Editing a nanobody against a Bacteroidota DUF4136 protein

The starting design is a 114-residue nanobody that sits across a patch of helices, loops and strands on a DUF4136 domain-containing protein from Bacteroidota.

Target sequence, possibly one domain of the full protein: MRQTLLILTFILTSFMSFGQTQHLEPAKDFKQYEGDLKEYYDNVFPLLYKDYSDKPIARYTSMPSFSNEYSFSIEKIEGKNFVVSNRMSENFWYAKKRKKVKVITSKTELTNDLYLKIVDLFKLLEEQTKKPEKNITGFDGVTYYFATTDKNGQIKIGETWSPDDNSLLDRLVKICDNVYSLGNRNNVSQTDILRDIENLLNDLKK

Starting nanobody: QVQLQESGGGLVQAGGSLRLSCAASGSTIEDAAPGWYRQAPGKQREFVAISSPRGIDYAGSVKGRFTISRDNAKNTVYLQMNSLEPEDTAVYYCNVSKPPYSYWGQGTQVTVSA

The predicted pose of the binder on its target:
Amino acid sequence: MRQTLLILTFILTSFMSFGQTQHLEPAKDFKQYEGDLKEYYDNVFPLLYKDYSDKPIARYTSMPSFSNEYSFSIEKIEGKNFVVSNRMSENFWYAKKRKKVKVITSKTELTNDLYLKIVDLFKLLEEQTKKPEKNITGFDGVTYYFATTDKNGQIKIGETWSPDDNSLLDRLVKICDNVYSLGNRNNVSQTDILRDIENLLNDLKK
Amino acid sequence: QVQLQESGGGLVQAGGSLRLSCAASGSTIEDAAPGWYRQAPGKQREFVAISSPRGIDYAGSVKGRFTISRDNAKNTVYLQMNSLEPEDTAVYYCNVSKPPYSYWGQGTQVTVSA
């Protein structure tokens, strides 16, 4: 009787989780483009990743349709852990003169606890990244990329598009936007970010 | 969901003309980069033309013969193909891109006979 009740409860909980995207998808390839699209992709990422390691520990990229693109990367600089934040001075697709677009860079030193939890988060995200059962392509919105380097030295990149409000992926994006803001030297609490990461990690692990 | 509907393909004699159309729904093309690609049997897909907010580009093999244009009110991109040659025979694909998004049409066959 107790075992039957536990099985029923577990089944109902699993059933209610089925309606939400709970994982990143493998990032799409950009190499197929030519002309102005090729020029865009060949230049936008080198700008966004200025001064970042080419073997990311944890790298987040926000690609909004209409507002400025931005990113952060977790970097070790002279034995200390930093978040380095880059933003474009204007949206690169709509810029009239792409050569005049600047990257604005800032950084903030991380506490060791926050650094370790960001690393843990990005490792778990990579482990949970998988192809979707349905290929849903978006309209205007925001595409987000999450990159880390696996144990074999391979760069792994997950993506999500404009996740549903209050989904696990929406919480991930909000956390990463707060980490970006921390690197951009905005008044953001590292303790609050740490707590939010811990809560998200627990929910991702179930 | 963005959908692309291509039309205007067919069979034409060398030296003739065709006009391809690609009607988009679900997103505007006004601030996007609609374009055309083609794939001949046994070959990789190759670029033909693009109309972006920054201007128009053509592949060297079609420059002077093909003209891309758009009608934003109809949300439609066109490819006017003049002085067609047998080497232009391919499936022609419409692409509408607004980074980081990209959408492809189903393709329309163009066959140019000697």
């Amino acid at each position: 009787m107790r075992q039957t009740l536990l099985i029923l409860t577990f089944i109902l909980t699993s059933f209610m989780s089925f309606g939400q995207t709970q994982h990143l998808e493998p990032a799409k390839d950009f190499k197929q483009y030519e002309g102005d699209l090729k020029e865009y992709y060949d230049n936008v990422f080198p700008l966004l990743y200025k001064d970042y390691s080419d073997k990311p520990i944890a790298r987040y990229t926000s690609m909004p349709s209409f507002s400025n693109e931005y990113s952060f990367s977790i970097e070790k600089i002279e034995g200390k852990n930093f978040v380095v934040s880059n933003r474009m001075s204007e949206n690169f697709w709509y810029a009239k003169k792409r050569k005049k677009v600047k990257v604005i860079t800032s950084k903030t030193e991380l506490t060791n606890d926050l650094y370790l939890k960001i690393v843990d988060l990005f490792k778990l995200l990579e482990e949970q990244t998988k192809k979707p059962e349905k290929n849903i392509t978006g309209f205007d919105g925001v595409t987000y990329y999450f990159a880390t380097t696996d144990k074999n030295g391979q760069i792994k990149i997950g993506e999500t598009w404009s996740p549903d409000d209050n989904s696990l992926l929406d919480r991930l994006v909000k956390i990463c936007d707060n980490v970006y803001s921390l690197g951009n030297r905005n008044n953001v609490s590292q303790t609050d970010i740490l707590r939010d990461i811990e809560n998200l990690l627990n929910d991702l692990k179930k | 969901q963005v959908q692309l509907q291509e039309s205007g393909g067919g069979l034409v004699q060398a030296g003739g003309s065709l006009r391809l159309s690609c009607a988009a729904s679900g997103s505007t093309i006004e601030d996007a980069a609609p374009g055309w690609y083609r794939q001949a049997p046994g070959k990789q897909r190759e670029f033909v033309a693009i109309s972006s907010p920054r201007g128009i580009d053509y592949a060297g093999s079609v420059k002077g013969r093909f003209t891309i244009s758009r009608d934003n009110a109809k949300n439609t991109v066109y490819l006017q193909m003049n002085s067609l040659e047998p080497e232009d025979t391919a499936v022609y694909y419409c692409n509408v891109s607004k980074p980081p998004y990209s959408y492809w049409g189903q393709g329309t066959q163009v066959t140019v006979s000697a």

Every complex here is a computed model, so each binding outcome is a prediction rather than a measurement. Numbering runs sequentially along each chain, without an antibody scheme.

All three binding loops take part. In CDR1, Asp31 hydrogen-bonds to the target's Trp93 and Tyr94. In CDR2, Ser52 and Arg54 meet the target's Asp36. CDR3 rests Pro99 against a largely aromatic cluster and lays Tyr101 along the target loop around Phe139. Each candidate below is made from the current lead, the best design so far, and compared with it.

1. P99I, in CDR3, ranks far worse than the starting design. The binder's Pro99 nestles against the target's Leu37, Tyr40, Tyr41 and Trp93, whereas the isoleucine version cannot be placed with confidence. Isoleucine is also nonpolar, which suggests that hydrophobicity alone is not enough here.

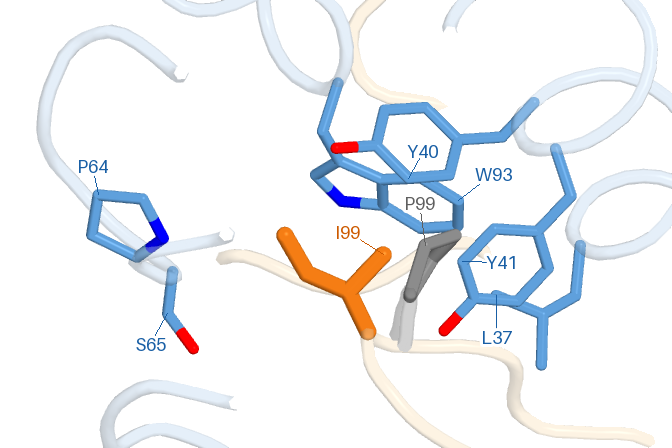
P99I, with the old side chain in gray, the new one in orange and target residues, including Leu37, Tyr40, Tyr41 and Trp93, in blue. Dashes in these pictures mark polar contacts in a single prediction; the description keeps to bonds found in a majority of the models.

2. S102N, further along CDR3, lowers predicted affinity. Serine touches the target's Tyr33 and hydrogen-bonds to it. Asparagine can form hydrogen bonds too, but its amide may have unsuitable geometry, although the modelled complex is too uncertain to confirm this.

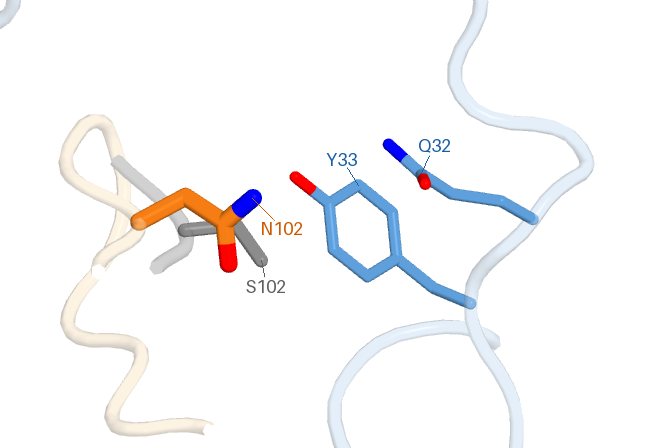
S102N beside the target's Gln32 and Tyr33.

3. R54S, in CDR2, makes the nanobody far less likely to bind, by the model. Arginine lies against the target's Asp36 and Arg98 and hydrogen-bonds to the backbone of its Trp93 and Ala95. No reliable arrangement emerges with serine. It removes a positive charge near the target's Arg98, but is probably too short to keep those contacts.

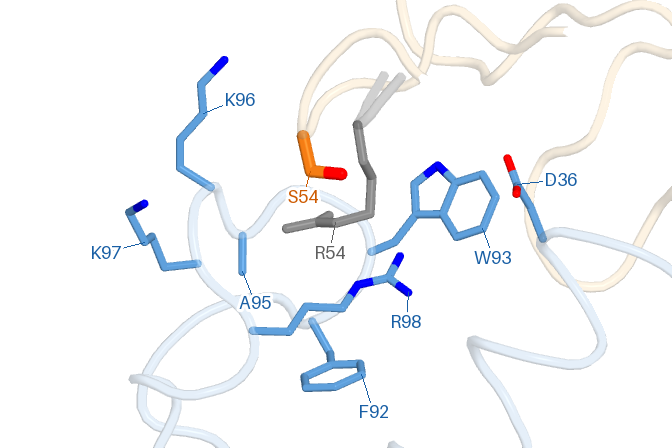
R54S among the target's Asp36, Trp93, Ala95 and Arg98.

4. With P99N, the modelled interface deteriorates sharply, and the nanobody has no well-defined position. A polar amide replaces the ring that sat against the target's Leu37 and its aromatic neighbours. Burying that amide would probably cost bonds to water with little in return.

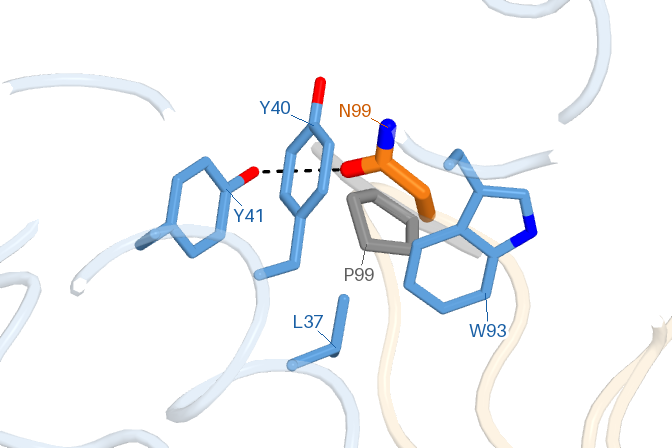
P99N with the target's Leu37, Tyr40, Tyr41 and Trp93.

5. K98Y, in CDR3, underperforms in silico. Lysine forms a salt bridge with the target's Asp140, which neutral tyrosine cannot reproduce. The missing charge pair is the likely cause, though the model offers no trustworthy view of where tyrosine goes.

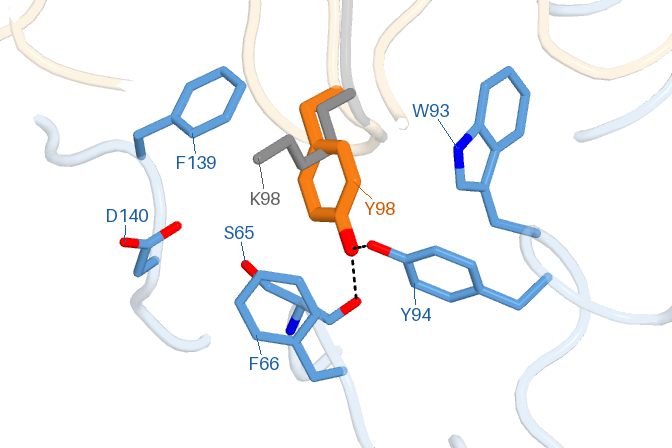
K98Y near the target's Phe66, Trp93, Phe139 and Asp140.

6. P99Y gives much lower predicted affinity. An aromatic ring might seem a natural partner for the target's Tyr40, Tyr41 and Trp93, yet no convincing complex results. Tyrosine may be too large for proline's place, and it also gives up proline's restraint on the backbone.

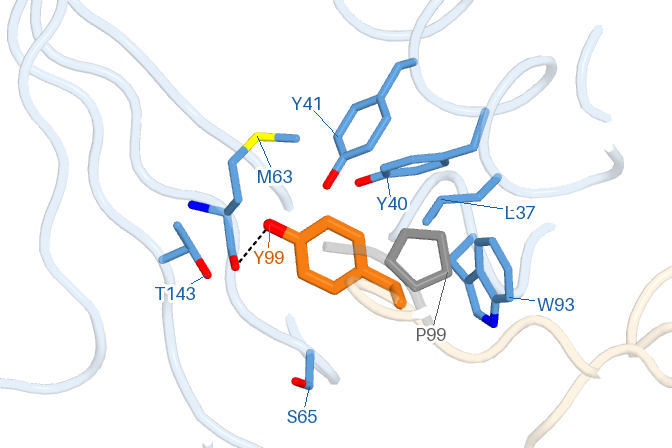
P99Y amid target residues including Tyr40, Tyr41, Met63 and Trp93.

7. A33V, in CDR1, ranks far worse. The binder's alanine sets its methyl group against the target's Leu37 and Trp93, and with valine the docking becomes uncertain. The fit may be too snug for a branched side chain.

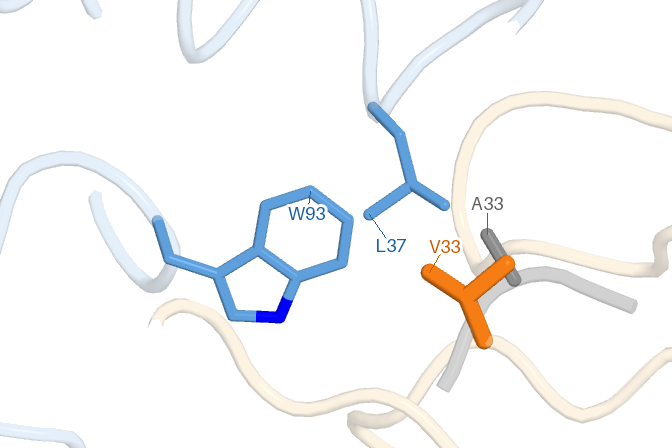
A33V next to the target's Leu37 and Trp93.

8. P99A underperforms by a wide margin in silico, again without a dependable placement. Alanine is small and nonpolar, so neither bulk nor polarity explains every loss at this position. All four replacements lack proline's ring, which probably both shapes CDR3 and fits the target's cluster around Leu37.

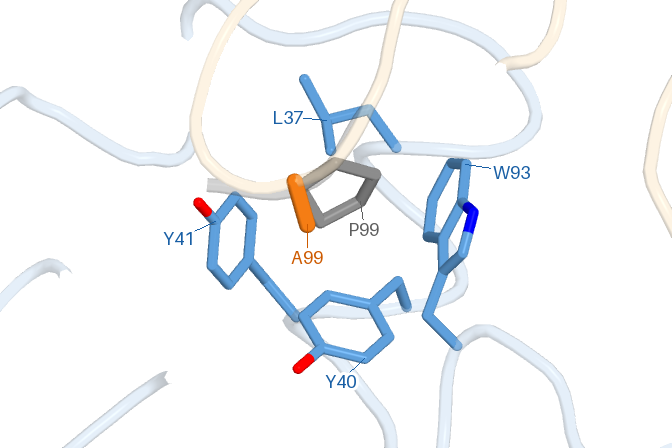
P99A facing the target's Leu37, Tyr40, Tyr41 and Trp93.

9. P53E, in CDR2, leaves predicted affinity about the same. Proline touches the target's Trp93, while glutamate finds no lasting partner. Elsewhere, the binder's Tyr101 gains packing against the target's Gly141, and its Ser102 loses packing against the target's Tyr33. This proline seems dispensable, but the starting design remains the current lead.

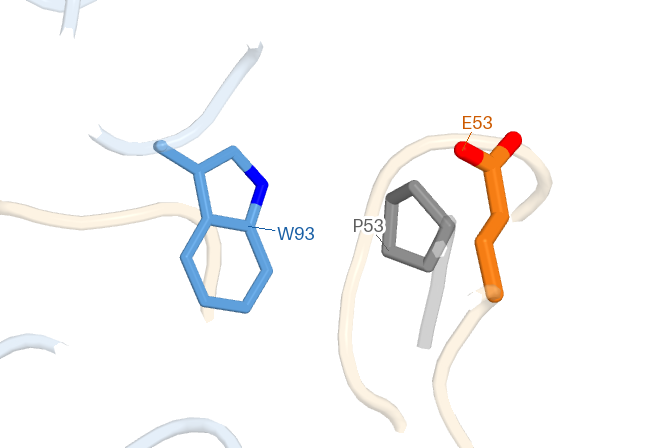
P53E and the target's Trp93.

10. S102E ranks better and becomes the current lead. Like serine, glutamate rests against the target's Tyr33 and hydrogen-bonds to it, while the binder's Tyr101 loses packing against the target's Gly138 and Asp140. These contacts do not explain the gain. Since asparagine ranks worse here, glutamate's charge or longer reach may matter.

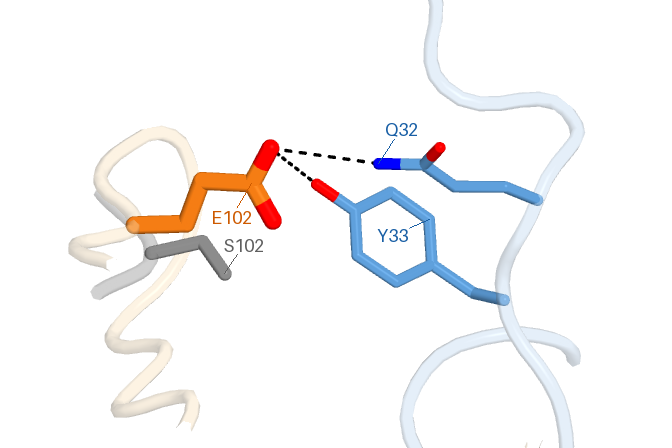
S102E alongside the target's Gln32 and Tyr33.

11. With V96A, at the base of CDR3, the modelled interface deteriorates. In the current lead, valine touches the target's Phe139. Alanine makes no consistent contact, and the binder's Tyr103 also loses its hydrogen bond to the backbone of the target's Gly138. Valine's bulk may help seat this target loop, and it stays.

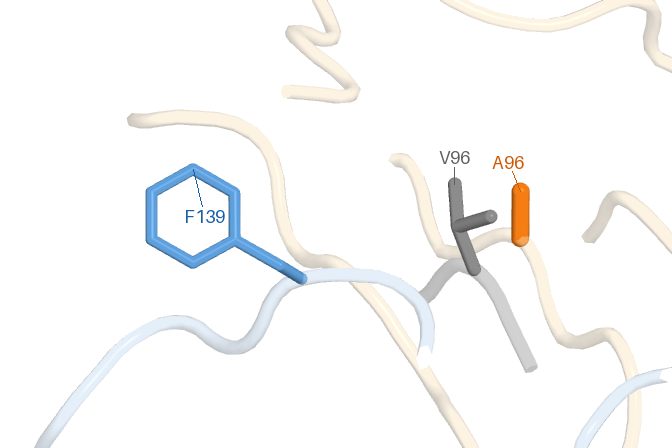
V96A near the target's Phe139.

12. Y101N, in CDR3, gives much higher predicted affinity and joins S102E in the current lead. Tyrosine lies against the target's Phe139 and Trp161 and hydrogen-bonds to the backbone of its Gly141 and Val142. Asparagine keeps the Phe139 contact but bonds instead to the target's Thr143 and the backbone of its Gly138 and Phe139. A compact amide that both donates and accepts hydrogen bonds plausibly suits this loop better. Elsewhere, the binder's Pro100 reaches the target's Tyr145, and the target's Asp36 gains a backbone hydrogen bond with the binder's Asp57 while losing a salt bridge that the previous lead made through Arg54.

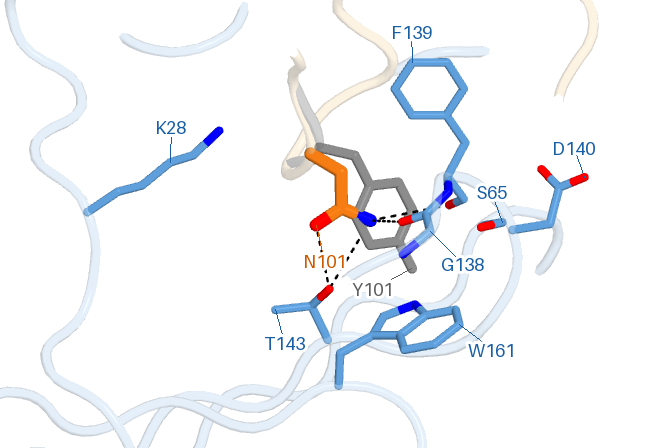
Y101N with target residues including Gly138, Phe139, Thr143 and Trp161.

13. R54S, now made on the S102E+Y101N design, again ranks far worse. Even without its salt bridge, arginine contacts the target's Asp36 and Arg98 and bonds to the backbone of its Ala95. Serine leaves the complex unresolved, suggesting that the revised CDR3 cannot make up for losing this anchor.

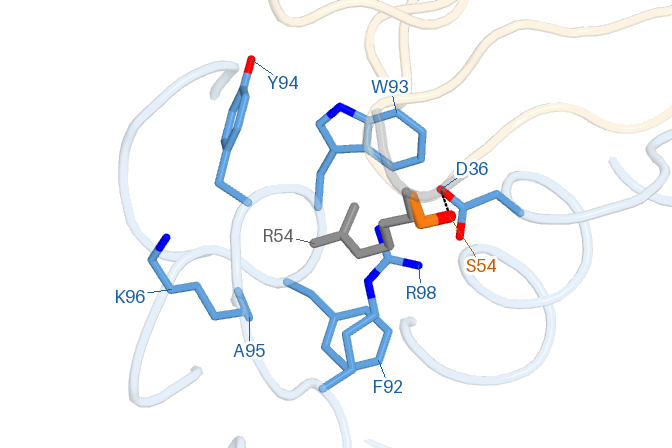
R54S surrounded by the target's Asp36, Trp93, Tyr94, Ala95 and Arg98.

14. D31E, in CDR1, is less likely to bind, by the model, and is not kept. Glutamate preserves the backbone hydrogen bond to the target's Trp93 and still touches its Tyr94, but loses aspartate's hydrogen bond to that tyrosine. The extra methylene probably misplaces the carboxylate. The binder's Pro100 also leaves the target's Tyr145, although its Arg54 regains the salt bridge with the target's Asp36.

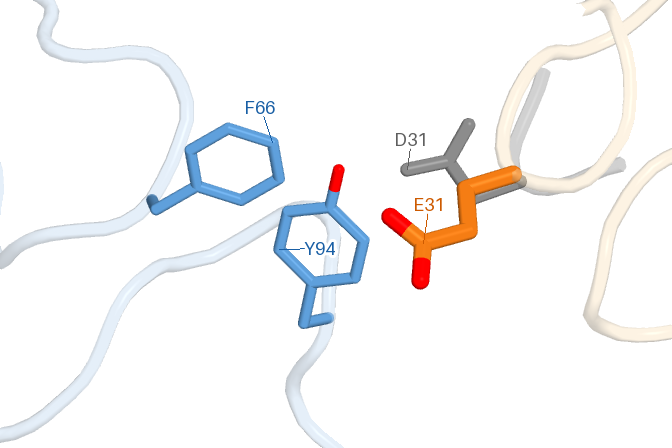
D31E beside the target's Phe66 and Tyr94.

15. I50L, in CDR2, outperforms the current lead in silico and is kept. Isoleucine touches only the target's Leu37, whereas leucine also reaches the adjacent Asp36, whose salt bridge with the binder's Arg54 returns. The two side chains are the same size, so the different branch point probably improves the fit.

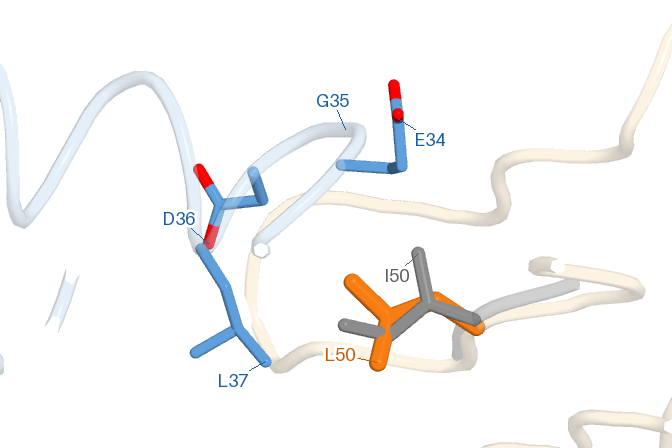
I50L with the target's Glu34, Gly35, Asp36 and Leu37.

The best design overall is I50L+Y101N+S102E, which ranks far better than the start and has a confidently predicted interface.

Final nanobody: QVQLQESGGGLVQAGGSLRLSCAASGSTIEDAAPGWYRQAPGKQREFVALSSPRGIDYAGSVKGRFTISRDNAKNTVYLQMNSLEPEDTAVYYCNVSKPPNEYWGQGTQVTVSA

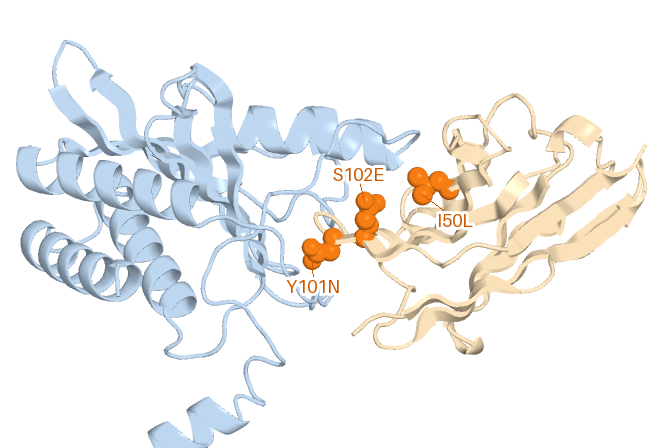
The whole final complex, with the target in pale blue, the binder in pale orange and the side chains changed by I50L+Y101N+S102E as orange spheres.

The predictions favor a binder that fits compact nonpolar side chains against the target's Leu37 and Trp93. That means proline at binder position 99 and alanine at 33, with leucine at 50 covering the target's Asp36 and Leu37. Valine at binder position 96 supplies further packing against the target's Phe139.

Around that core, they favor polar groups of the appropriate reach. The binder's Asp31 pairs with the target's Tyr94, its long Arg54 with the target's Asp36, and its Lys98 with the target's Asp140. At binder position 101, asparagine is preferred for bonding to the target's Gly138 backbone and Thr143. At 102, glutamate holds the target's Tyr33 and, in the final model, forms a salt bridge with its Lys28.

By the model, the changes to avoid in the binder are replacing Pro99, enlarging Ala33, lengthening Asp31, shortening Arg54 or Val96, trading Lys98 for a neutral aromatic, and putting asparagine at 102.